The starting design was an antibody Fv set against the large ribosomal subunit protein eL38 from Dikarya, where it covered parts of two helices and the loops that follow them.

Target sequence: MAREITDIKQFLELTRRADVKTATVKINKKLNKAGKPFRQTKFKVRGSSSLYTLVINDAGKAKKLIQSLPPTLKVNRL

Starting design: VH: QVQLVQSGAEVKKPGASVKVSCKAFGYTFTKHVMHWVRQAPGQGLEWVGWIWPPNGRTRYAQKFQGRVTMTRDTSISTAYMELSRLRSDDTAVYYCARLPWTAGQIDDSWGQGTMVTVSS VL: DIQMTQSPSSVSASVGDRVTIACQASQYVLSFLNWYQQRPGKAPQLLIYKASNLYSGVPSRFSGSGSGTDFTLTINSLQPEDFATYYCQQAFKWPFTFGGGTKLEIK

The predicted pose of the binder on its target:
């Protein structure tokens, strides 16, 4: 089951669950409404029964989130 | 029962390197992160870094970046920390430890500590 | 890096007293905060994990509270064996920094 998480704090709690073993980080270059480029980072973590997705549109926040990922996660960068 | 056994005390001159070992017993070495923490005499605890034994991935505190190397040998369940270009303020007890990090695993095991003395 | 500020740096108290030790993080750490006890000449030992969870074998007179940036360790009936130094540690993001410590001395 796929679930979108919008709360960074909730997502970080999910990454600390014992059943969460892998994460995928994908960075996409996109344009905002003003036509300016920005980086959208999608974080996906897989639990035993669900796939959780967090979308971060701020590159600085995405970088800091990567620092908070558990070392036990297998992180796949796309 | 979990046990972390460290190599013995070392006396070094400034500019030298030291390599401390930490042999793990009583658990699956490749399933737990190994942390290194140091404590200068009369001072507080300072996190040095960690290593993930299955693939050897490391993270180091910024002040040690470029001087510390953490490695492991999974065939003998042993972690290593090497600190280079030693100076007198590197004098400390160095601990290996399993520390609580994930909500599903509560780890608290510390080695006995290794005293490293750096003196001219 | 997240700075961890402990207060007080030392405290003198009598057996039976209630002692409170504060720990403040410079950034939000959720509840990923551990408390350790270190007796002289010994390695640290875990007391409290994830802000408020008592580690196995730790006496119930120890308790932890707080979330976000402000955390408290409480000892509710000080015993002679509680003479030690106490450290907080954030476990939110690396580097996993410790507080400066609180030395508890018994009068």
């Amino acid at each position: 089951m796929a679930r979108e998480i919008t709360d960074i704090k909730q997502f970080l709690e999910l990454t600390r669950r014992a059943d969460v073993k892998t994460a995928t980080v994908k960075i996409n270059k996109k344009l905002n409404k003003a036509g300016k480029p920005f980086r959208q980072t999608k974080f996906k973590v897989r639990g035993s029964s669900s796939l959780y997705t967090l979308v971060i549109n701020d590159a600085g926040k995405a970088k800091k989130l990567i620092q908070s990922l558990p070392p036990t996660l297998k992180v796949n960068r796309l | 029962q979990v046990q972390l056994v460290q190599s013995g005390a070392e006396v070094k001159k400034p500019g030298a390197s030291v390599k401390v070992s930490c042999k793990a017993f009583g658990y699956t070495f490749t399933k737990h992160v190994m942390h290194w923490v140091r404590q200068a005499p009369g001072q507080g605890l300072e996190w040095v870094g960690w290593i993930w034994p299955p693939n050897g991935r490391t993270r180091y505190a910024q002040k040690f970046q470029g001087r510390v190397t953490m490695t492991r040998d999974t065939s003998i369940s042993t972690a290593y920390m090497e600190l280079s270009r030693l100076r007198s303020d590197d004098t400390a007890v160095y601990y290996c430890a399993r520390l609580p990090w994930t909500a599903g695993q509560i780890d608290d095991s510390w080695g006995q500590g290794t005293m490293v003395t750096v003196s001219s | 890096d997240i700075q961890m500020t402990q207060s007080p740096s030392s405290v003198s108290a009598s057996v039976g007293d209630r002692v409170t030790i504060a720990c403040q993080a410079s950034q939000y750490v959720l509840s990923f905060l551990n408390w350790y006890q270190q007796r002289p000449g010994k390695a640290p030992q875990l007391l409290i994990y994830k802000a408020s969870n008592l580690y196995s074998g730790v006496p119930s007179r120890f308790s932890g509270s707080g979330s976000g940036t402000d955390f408290t360790l409480t000892i509710n009936s000080l015993q002679p064996e509680d003479f030690a130094t106490y450290y907080c540690q954030q476990a939110f993001k690396w580097p996993f920094t410790f507080g400066g410590g609180t030395k508890l001395e018994i009068k």

All structures and binding outcomes were estimated by computation, and none was measured. Numbering runs sequentially along each chain; H: and L: mark the binder's heavy and light chains, and unprefixed residues belong to the target.

The light chain lay along the first helix, with L:Tyr28 and L:Leu30 at Lys9, L:Phe92 at Leu12, and L:Lys50 in a salt bridge with Glu13. Both chains surrounded Arg16, which hydrogen-bonded to the backbone of L:Ala91 and L:Phe92. L:Lys93 and L:Trp94 reached Gln67 on the second helix, while H:Trp50, H:Trp52 and H:Trp101 gathered around the loop from Pro70 to Thr72.

Trial 1 combined H:W101D/L:F32Y. Both original rings rested against Arg16, and the tryptophan also covered Pro70 and Pro71. The predicted outcome for engagement of the target was a loss. The variant could not be placed reliably, so its contacts were unknown. Trading a broad ring for a small charged group may have uncovered the prolines, but neither replacement was tested alone.

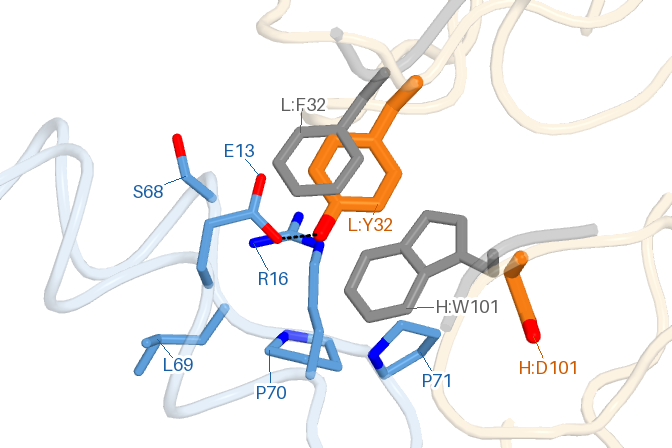
H:W101D/L:F32Y, with old side chains in gray, new ones in orange, and target residues including Arg16, Pro70 and Pro71 in blue. In every panel, a dashed line is a polar contact in that particular model; the description keeps to bonds found in a majority of the models.

Trial 2 introduced L:Y28H in CDR-L1, where the tyrosine leaned on Lys9 and hydrogen-bonded to it. Per the model, the replacement probably left recognition of the target intact, and the start remained the working design. No dependable pose emerged to show whether histidine took over either contact.

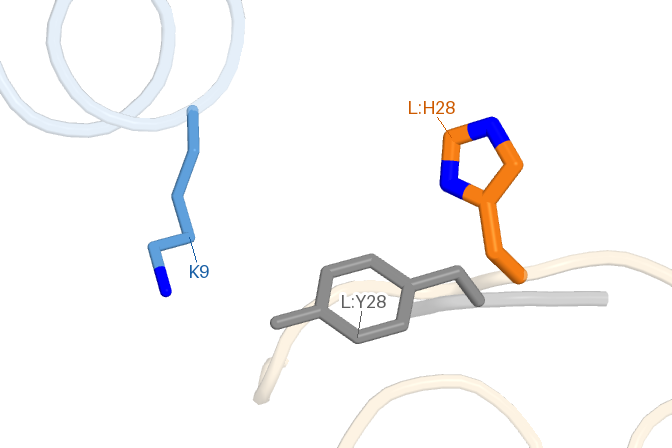
L:Y28H beside the target's Lys9.

Trial 3, L:Y28Q, exchanged the same ring at Lys9 for a flexible amide. Binding was expected to stay about level with the working design, which was retained. Glutamine found no steady partner, and H:Trp101 lost contact with Pro70 and Pro71. The tolerance suggested that the tyrosine's bond to Lys9 contributed little.

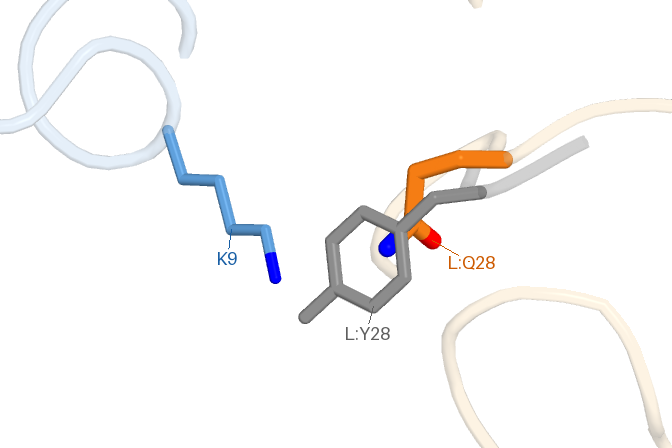
L:Y28Q, shown with Lys9 of the target.

Trial 4 made H:T102N in CDR-H3, where threonine lay against Arg16. All told, the variant was predicted to bind much as before and was not kept. Asparagine only grazed Arg16 and Ala18, so close packing by this small polar side chain appeared dispensable.

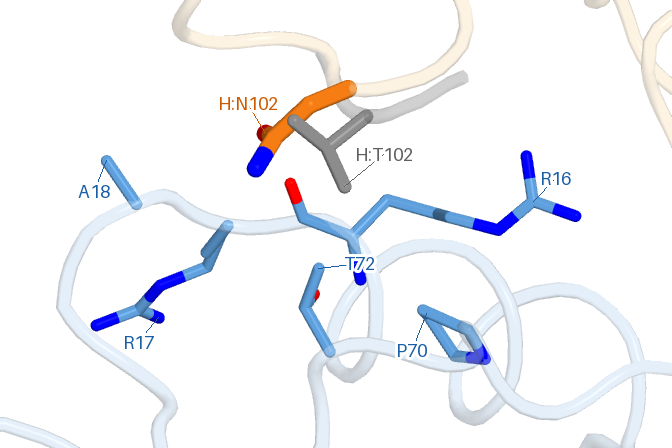
H:T102N among the target's Arg16, Arg17, Ala18, Pro70 and Thr72.

Trial 5, H:T102D/L:L30D, put carboxylates in place of the threonine at Arg16 and the leucine that touched Lys9 and Leu12. The computed verdict for binding was impairment, and the pair was dropped. Its pose was too uncertain to interpret. Stripping water from a carboxylate can be costly even near basic residues, although the loss could not be assigned to either position.

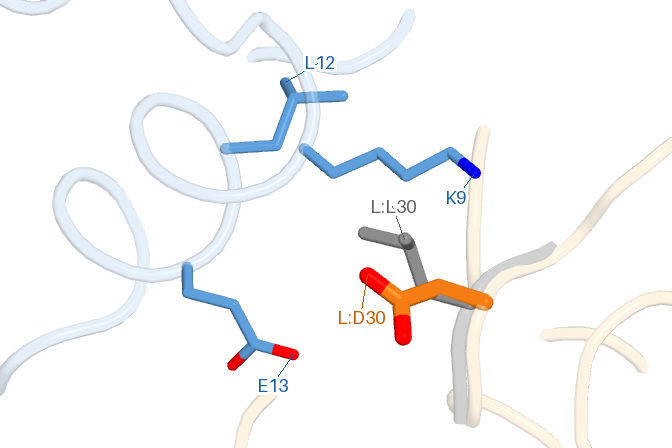
L:L30D laid onto the earlier design's pose, near the target's Lys9, Leu12 and Glu13.

Trial 6 tested L:Y28W, enlarging the ring at Lys9 and removing the hydroxyl. The modelled outcome was essentially no change, and tyrosine stayed. Tryptophan made only slight contact with Ile8. With three dissimilar replacements tolerated, this position seemed peripheral in the starting interface.

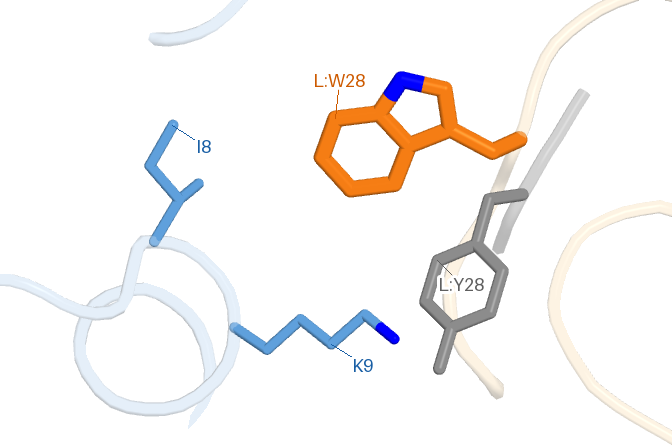
L:Y28W next to the target's Ile8 and Lys9.

Trial 7 introduced H:A103E in CDR-H3, where alanine scarcely reached Arg16. Per the model, this probably enhanced recognition, and the variant became the working design. H:Glu103 formed a backbone-to-backbone hydrogen bond with Arg16 and lay along Arg16, Arg17 and Ala18, while H:Thr102 gained contact with Pro70. The longer side chain plausibly covered more of this loop, and its negative charge may have suited the neighbouring arginines, although no salt bridge was seen.

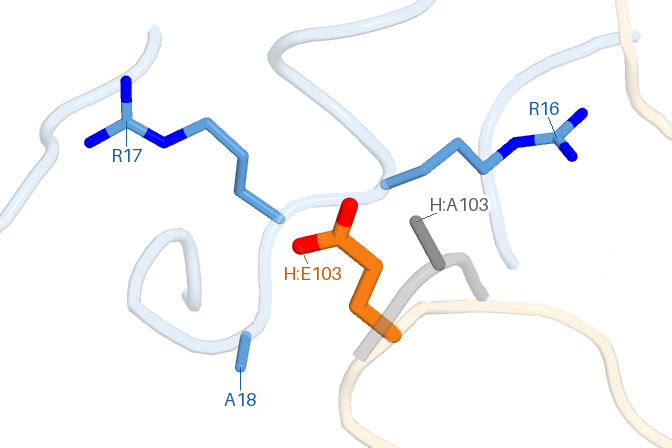
H:A103E with the target's Arg16, Arg17 and Ala18.

Trial 8, L:L30S, shortened the CDR-L1 side chain that sat against Lys9 and Leu12. Binding was expected to increase greatly, and the replacement was carried forward alongside H:A103E. Serine touched Glu13 and hydrogen-bonded to it. Contacts also shifted across the interface: H:Trp52 gained Pro71 and H:Trp101 gained Thr72, while H:Val33 and H:Trp101 drew away from Pro71 and H:Thr102 from Pro70. A small hydrogen-bond donor probably suited the helix's carboxylate and let the Fv settle differently.

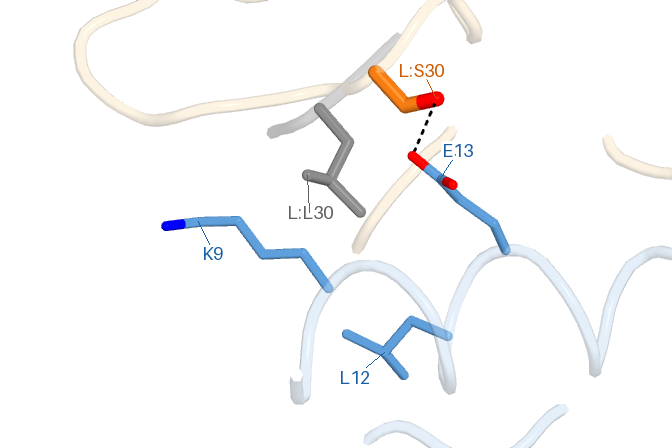
L:L30S facing Lys9, Leu12 and Glu13 of the target.

Trial 9 made H:W101F. The tryptophan now contacted Arg16, Pro70 and Thr72, and its backbone hydrogen-bonded to Arg16. All told, predicted binding was about the same, and tryptophan was retained. Phenylalanine rested on Pro71, H:Arg57 lost its packing there, and H:Gln105 reached Thr72. A smaller aromatic ring apparently gave adequate cover to the proline loop.

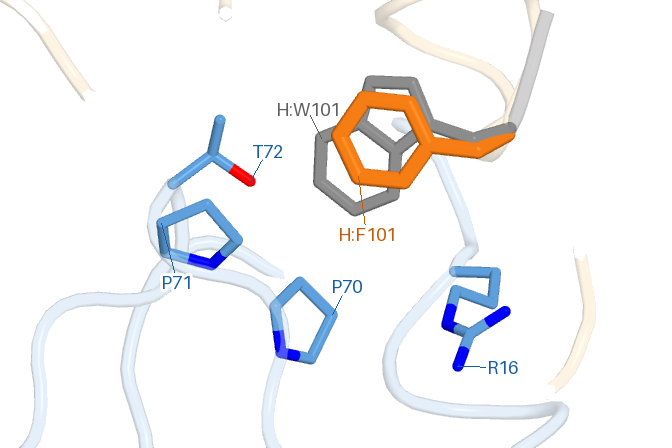
H:W101F amid the target's Arg16, Pro70, Pro71 and Thr72.

Trial 10 placed H:V33N in CDR-H1, where valine by then only brushed Thr72. The predicted verdict was impairment, so valine stayed. Asparagine lightly touched Pro71 and Thr72, and H:Thr102 gained a hydrogen bond to the Arg16 backbone. These contacts did not explain the loss, though a polar amide may have been poorly satisfied beside the proline.

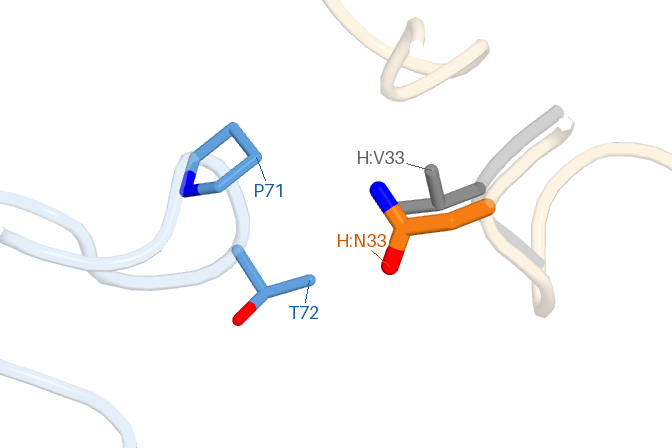
H:V33N near the target's Pro71 and Thr72.

Trial 11, H:W52V, removed the CDR-H2 indole that covered Pro71 and Thr72. The computed outcome for engagement was a loss, and the variant was set aside. Valine still touched both residues and H:Arg59 joined it at Pro71, but L:Trp94 lost its packing against Gln67. A small branched group probably could not match the flat surface that an indole offers a proline ring.

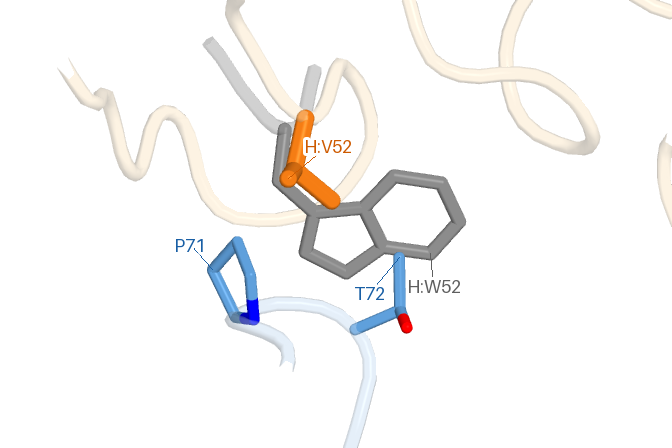
H:W52V opposite Pro71 and Thr72 of the target.

Trial 12 tested L:S30V, replacing the serine that touched and hydrogen-bonded to Glu13. Per the model, recognition was probably severely impaired, and serine was kept. Valine still met Glu13 but could not bond to it. L:Tyr28 also lost a hydrogen bond it had acquired with Glu13, and L:Phe32 replaced L:Phe92 in packing there. Since leucine had also fared much worse than serine, the site seemed to need a compact polar partner for the carboxylate.

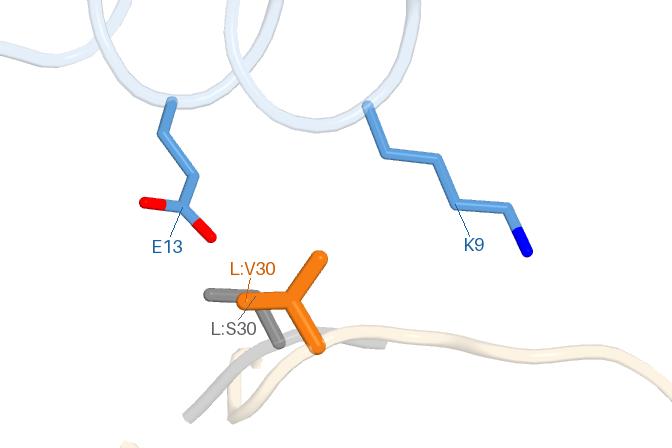
L:S30V with the target's Lys9 and Glu13.

Trial 13, H:W52T, put a small hydroxyl-bearing residue in place of the indole over Pro71 and Thr72. Binding was expected to decrease sharply relative to the working design, which stood unchanged. Threonine kept only the Pro71 contact, and H:Trp101 moved onto that proline too. As threonine resembles valine in shape, its larger penalty suggested that nonpolar character mattered here as well as size.

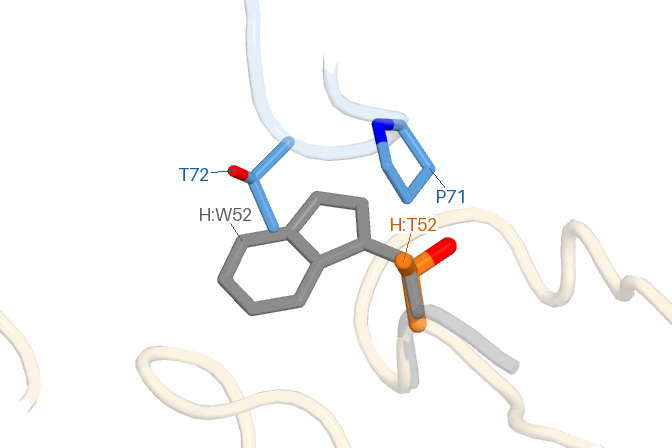
H:W52T beside the target's Pro71 and Thr72.

Trial 14 introduced H:R57I in CDR-H2, where arginine lay against Pro71. All told, the variant was predicted to bind about equally well and was not adopted. Isoleucine preserved the contact, and H:Trp52 gained a hydrogen bond to the Pro71 backbone. The positive charge therefore seemed unnecessary.

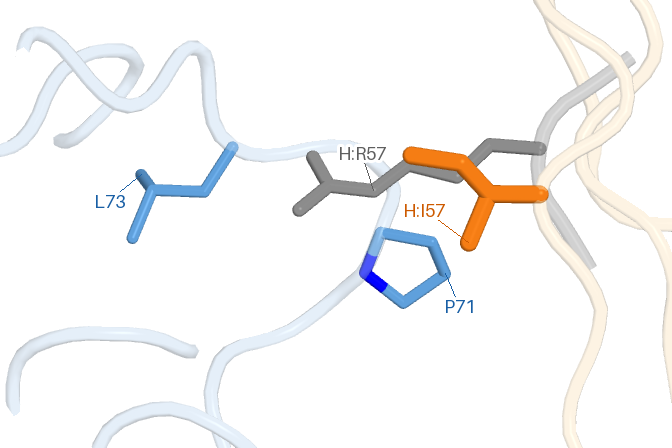
H:R57I, shown with the target's Pro71 and Leu73.

Trial 15 combined H:E103G/L:W94F. The glutamate lay along Arg17 and Ala18 and hydrogen-bonded to the backbones of Arg16 and Ala18; the tryptophan touched Gln67 and Ser68 and bonded to the Gln67 backbone. The modelled verdict was severe impairment, and neither replacement was kept. Glycine retained only the backbone bond to Arg16, phenylalanine merely skimmed Ser68, and, among other shifts, H:Thr102 left Arg16. Both sites had lost packing and a hydrogen bond, so either or both could have been responsible.

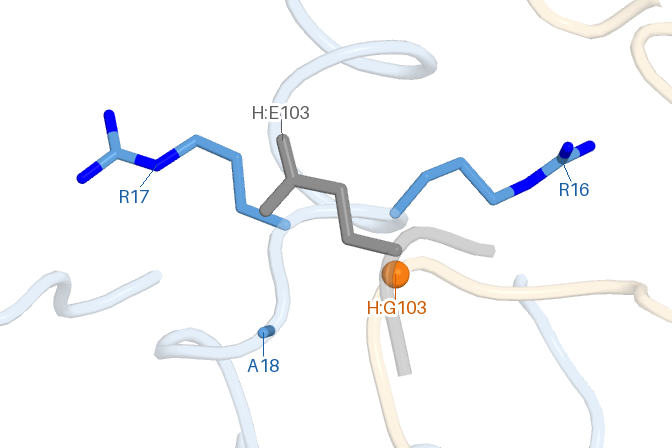
H:E103G alongside the target's Arg16, Arg17 and Ala18.

Trial 16 paired L:F92W/L:K93L in CDR-L3. The phenylalanine contacted Leu12 and Glu13 and bonded to Arg16 through its backbone, whereas the lysine hardly touched Arg16 and Ser68. The predicted outcome was an improvement, and both replacements entered the working design. Tryptophan kept the earlier contacts and extended to Lys9, while leucine only brushed Leu12, Arg16 and Ser68. Elsewhere H:Trp52 bonded to the Pro71 backbone, H:Trp101 shifted from Thr72 to Pro71, and H:Arg57 loosened from that proline. Wider coverage of the helix was a plausible cause, but its effect could not be separated from that of removing a positive charge near Arg16.

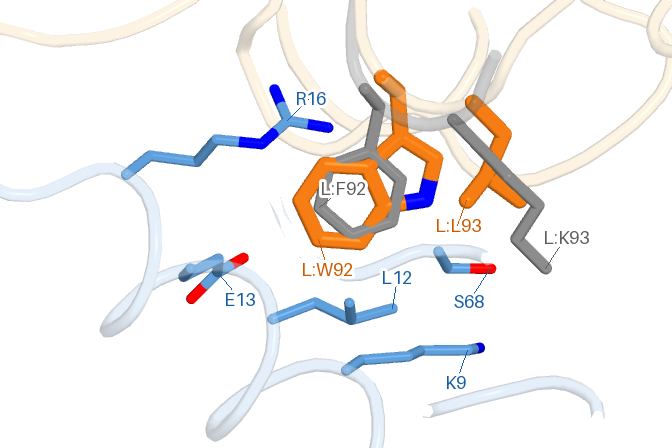
L:F92W/L:K93L with the target's Lys9, Leu12, Glu13, Arg16 and Ser68.

Trial 17 combined H:R57Y/L:S30E. The arginine made only glancing contact with Ile66, Gln67, Leu69 and Pro71, while the serine held its hydrogen bond to Glu13. Per the model, the pair probably impaired recognition greatly, and it was rejected. No trustworthy pose was obtained. Repulsion between the new glutamate and Glu13 would fit the other results at that position, although a contribution from the tyrosine could not be excluded.

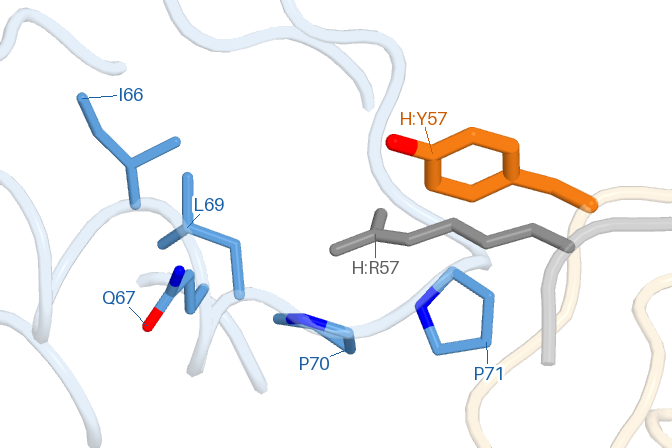
H:R57Y near the target's Ile66, Gln67, Leu69, Pro70 and Pro71.

The best design overall was that of trial 16, carrying H:A103E/L:L30S/L:F92W/L:K93L. It was predicted to bind far better than the start, and its interface was modelled with confidence.

Final design: VH: QVQLVQSGAEVKKPGASVKVSCKAFGYTFTKHVMHWVRQAPGQGLEWVGWIWPPNGRTRYAQKFQGRVTMTRDTSISTAYMELSRLRSDDTAVYYCARLPWTEGQIDDSWGQGTMVTVSS VL: DIQMTQSPSSVSASVGDRVTIACQASQYVSSFLNWYQQRPGKAPQLLIYKASNLYSGVPSRFSGSGSGTDFTLTINSLQPEDFATYYCQQAWLWPFTFGGGTKLEIK

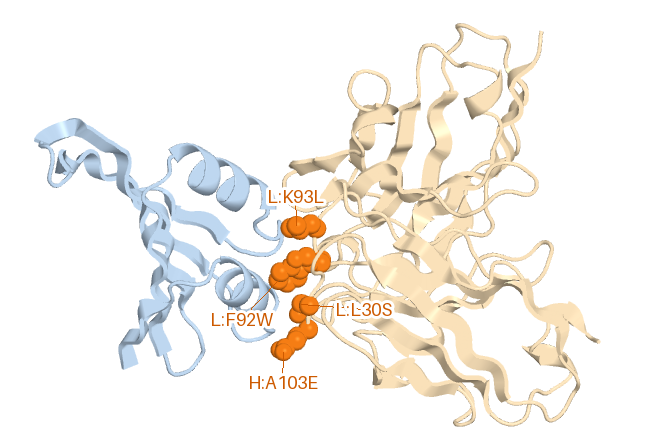
The whole final complex, with the target in pale blue, the binder in pale orange, and side chains that differ from the start as orange spheres.

The predictions favoured a binder that held the helix around Glu13, the stretch from Arg16 to Ala18, and the Pro71 loop together. Glu13 was best met by a small hydrogen-bond donor, L:Ser30, and the helix by the broad ring of L:Trp92, tested only together with L:Leu93. Arg16 was enclosed by L:Phe32 and H:Trp101 and by backbone hydrogen bonds from both chains, with the long acidic H:Glu103 continuing along Arg17 and Ala18. The proline loop favoured aromatic cover, particularly from H:Trp52, although phenylalanine could stand in for H:Trp101. L:Tyr28, H:Arg57 and H:Thr102 tolerated the single replacements tried.

The predictions disfavoured aliphatic residues in place of L:Ser30, small branched ones in place of H:Trp52, and asparagine in place of H:Val33. On the evidence of paired replacements only, they also argued against acids in place of L:Ser30, H:Trp101 or H:Thr102, and against trimming H:Glu103 and L:Trp94 together.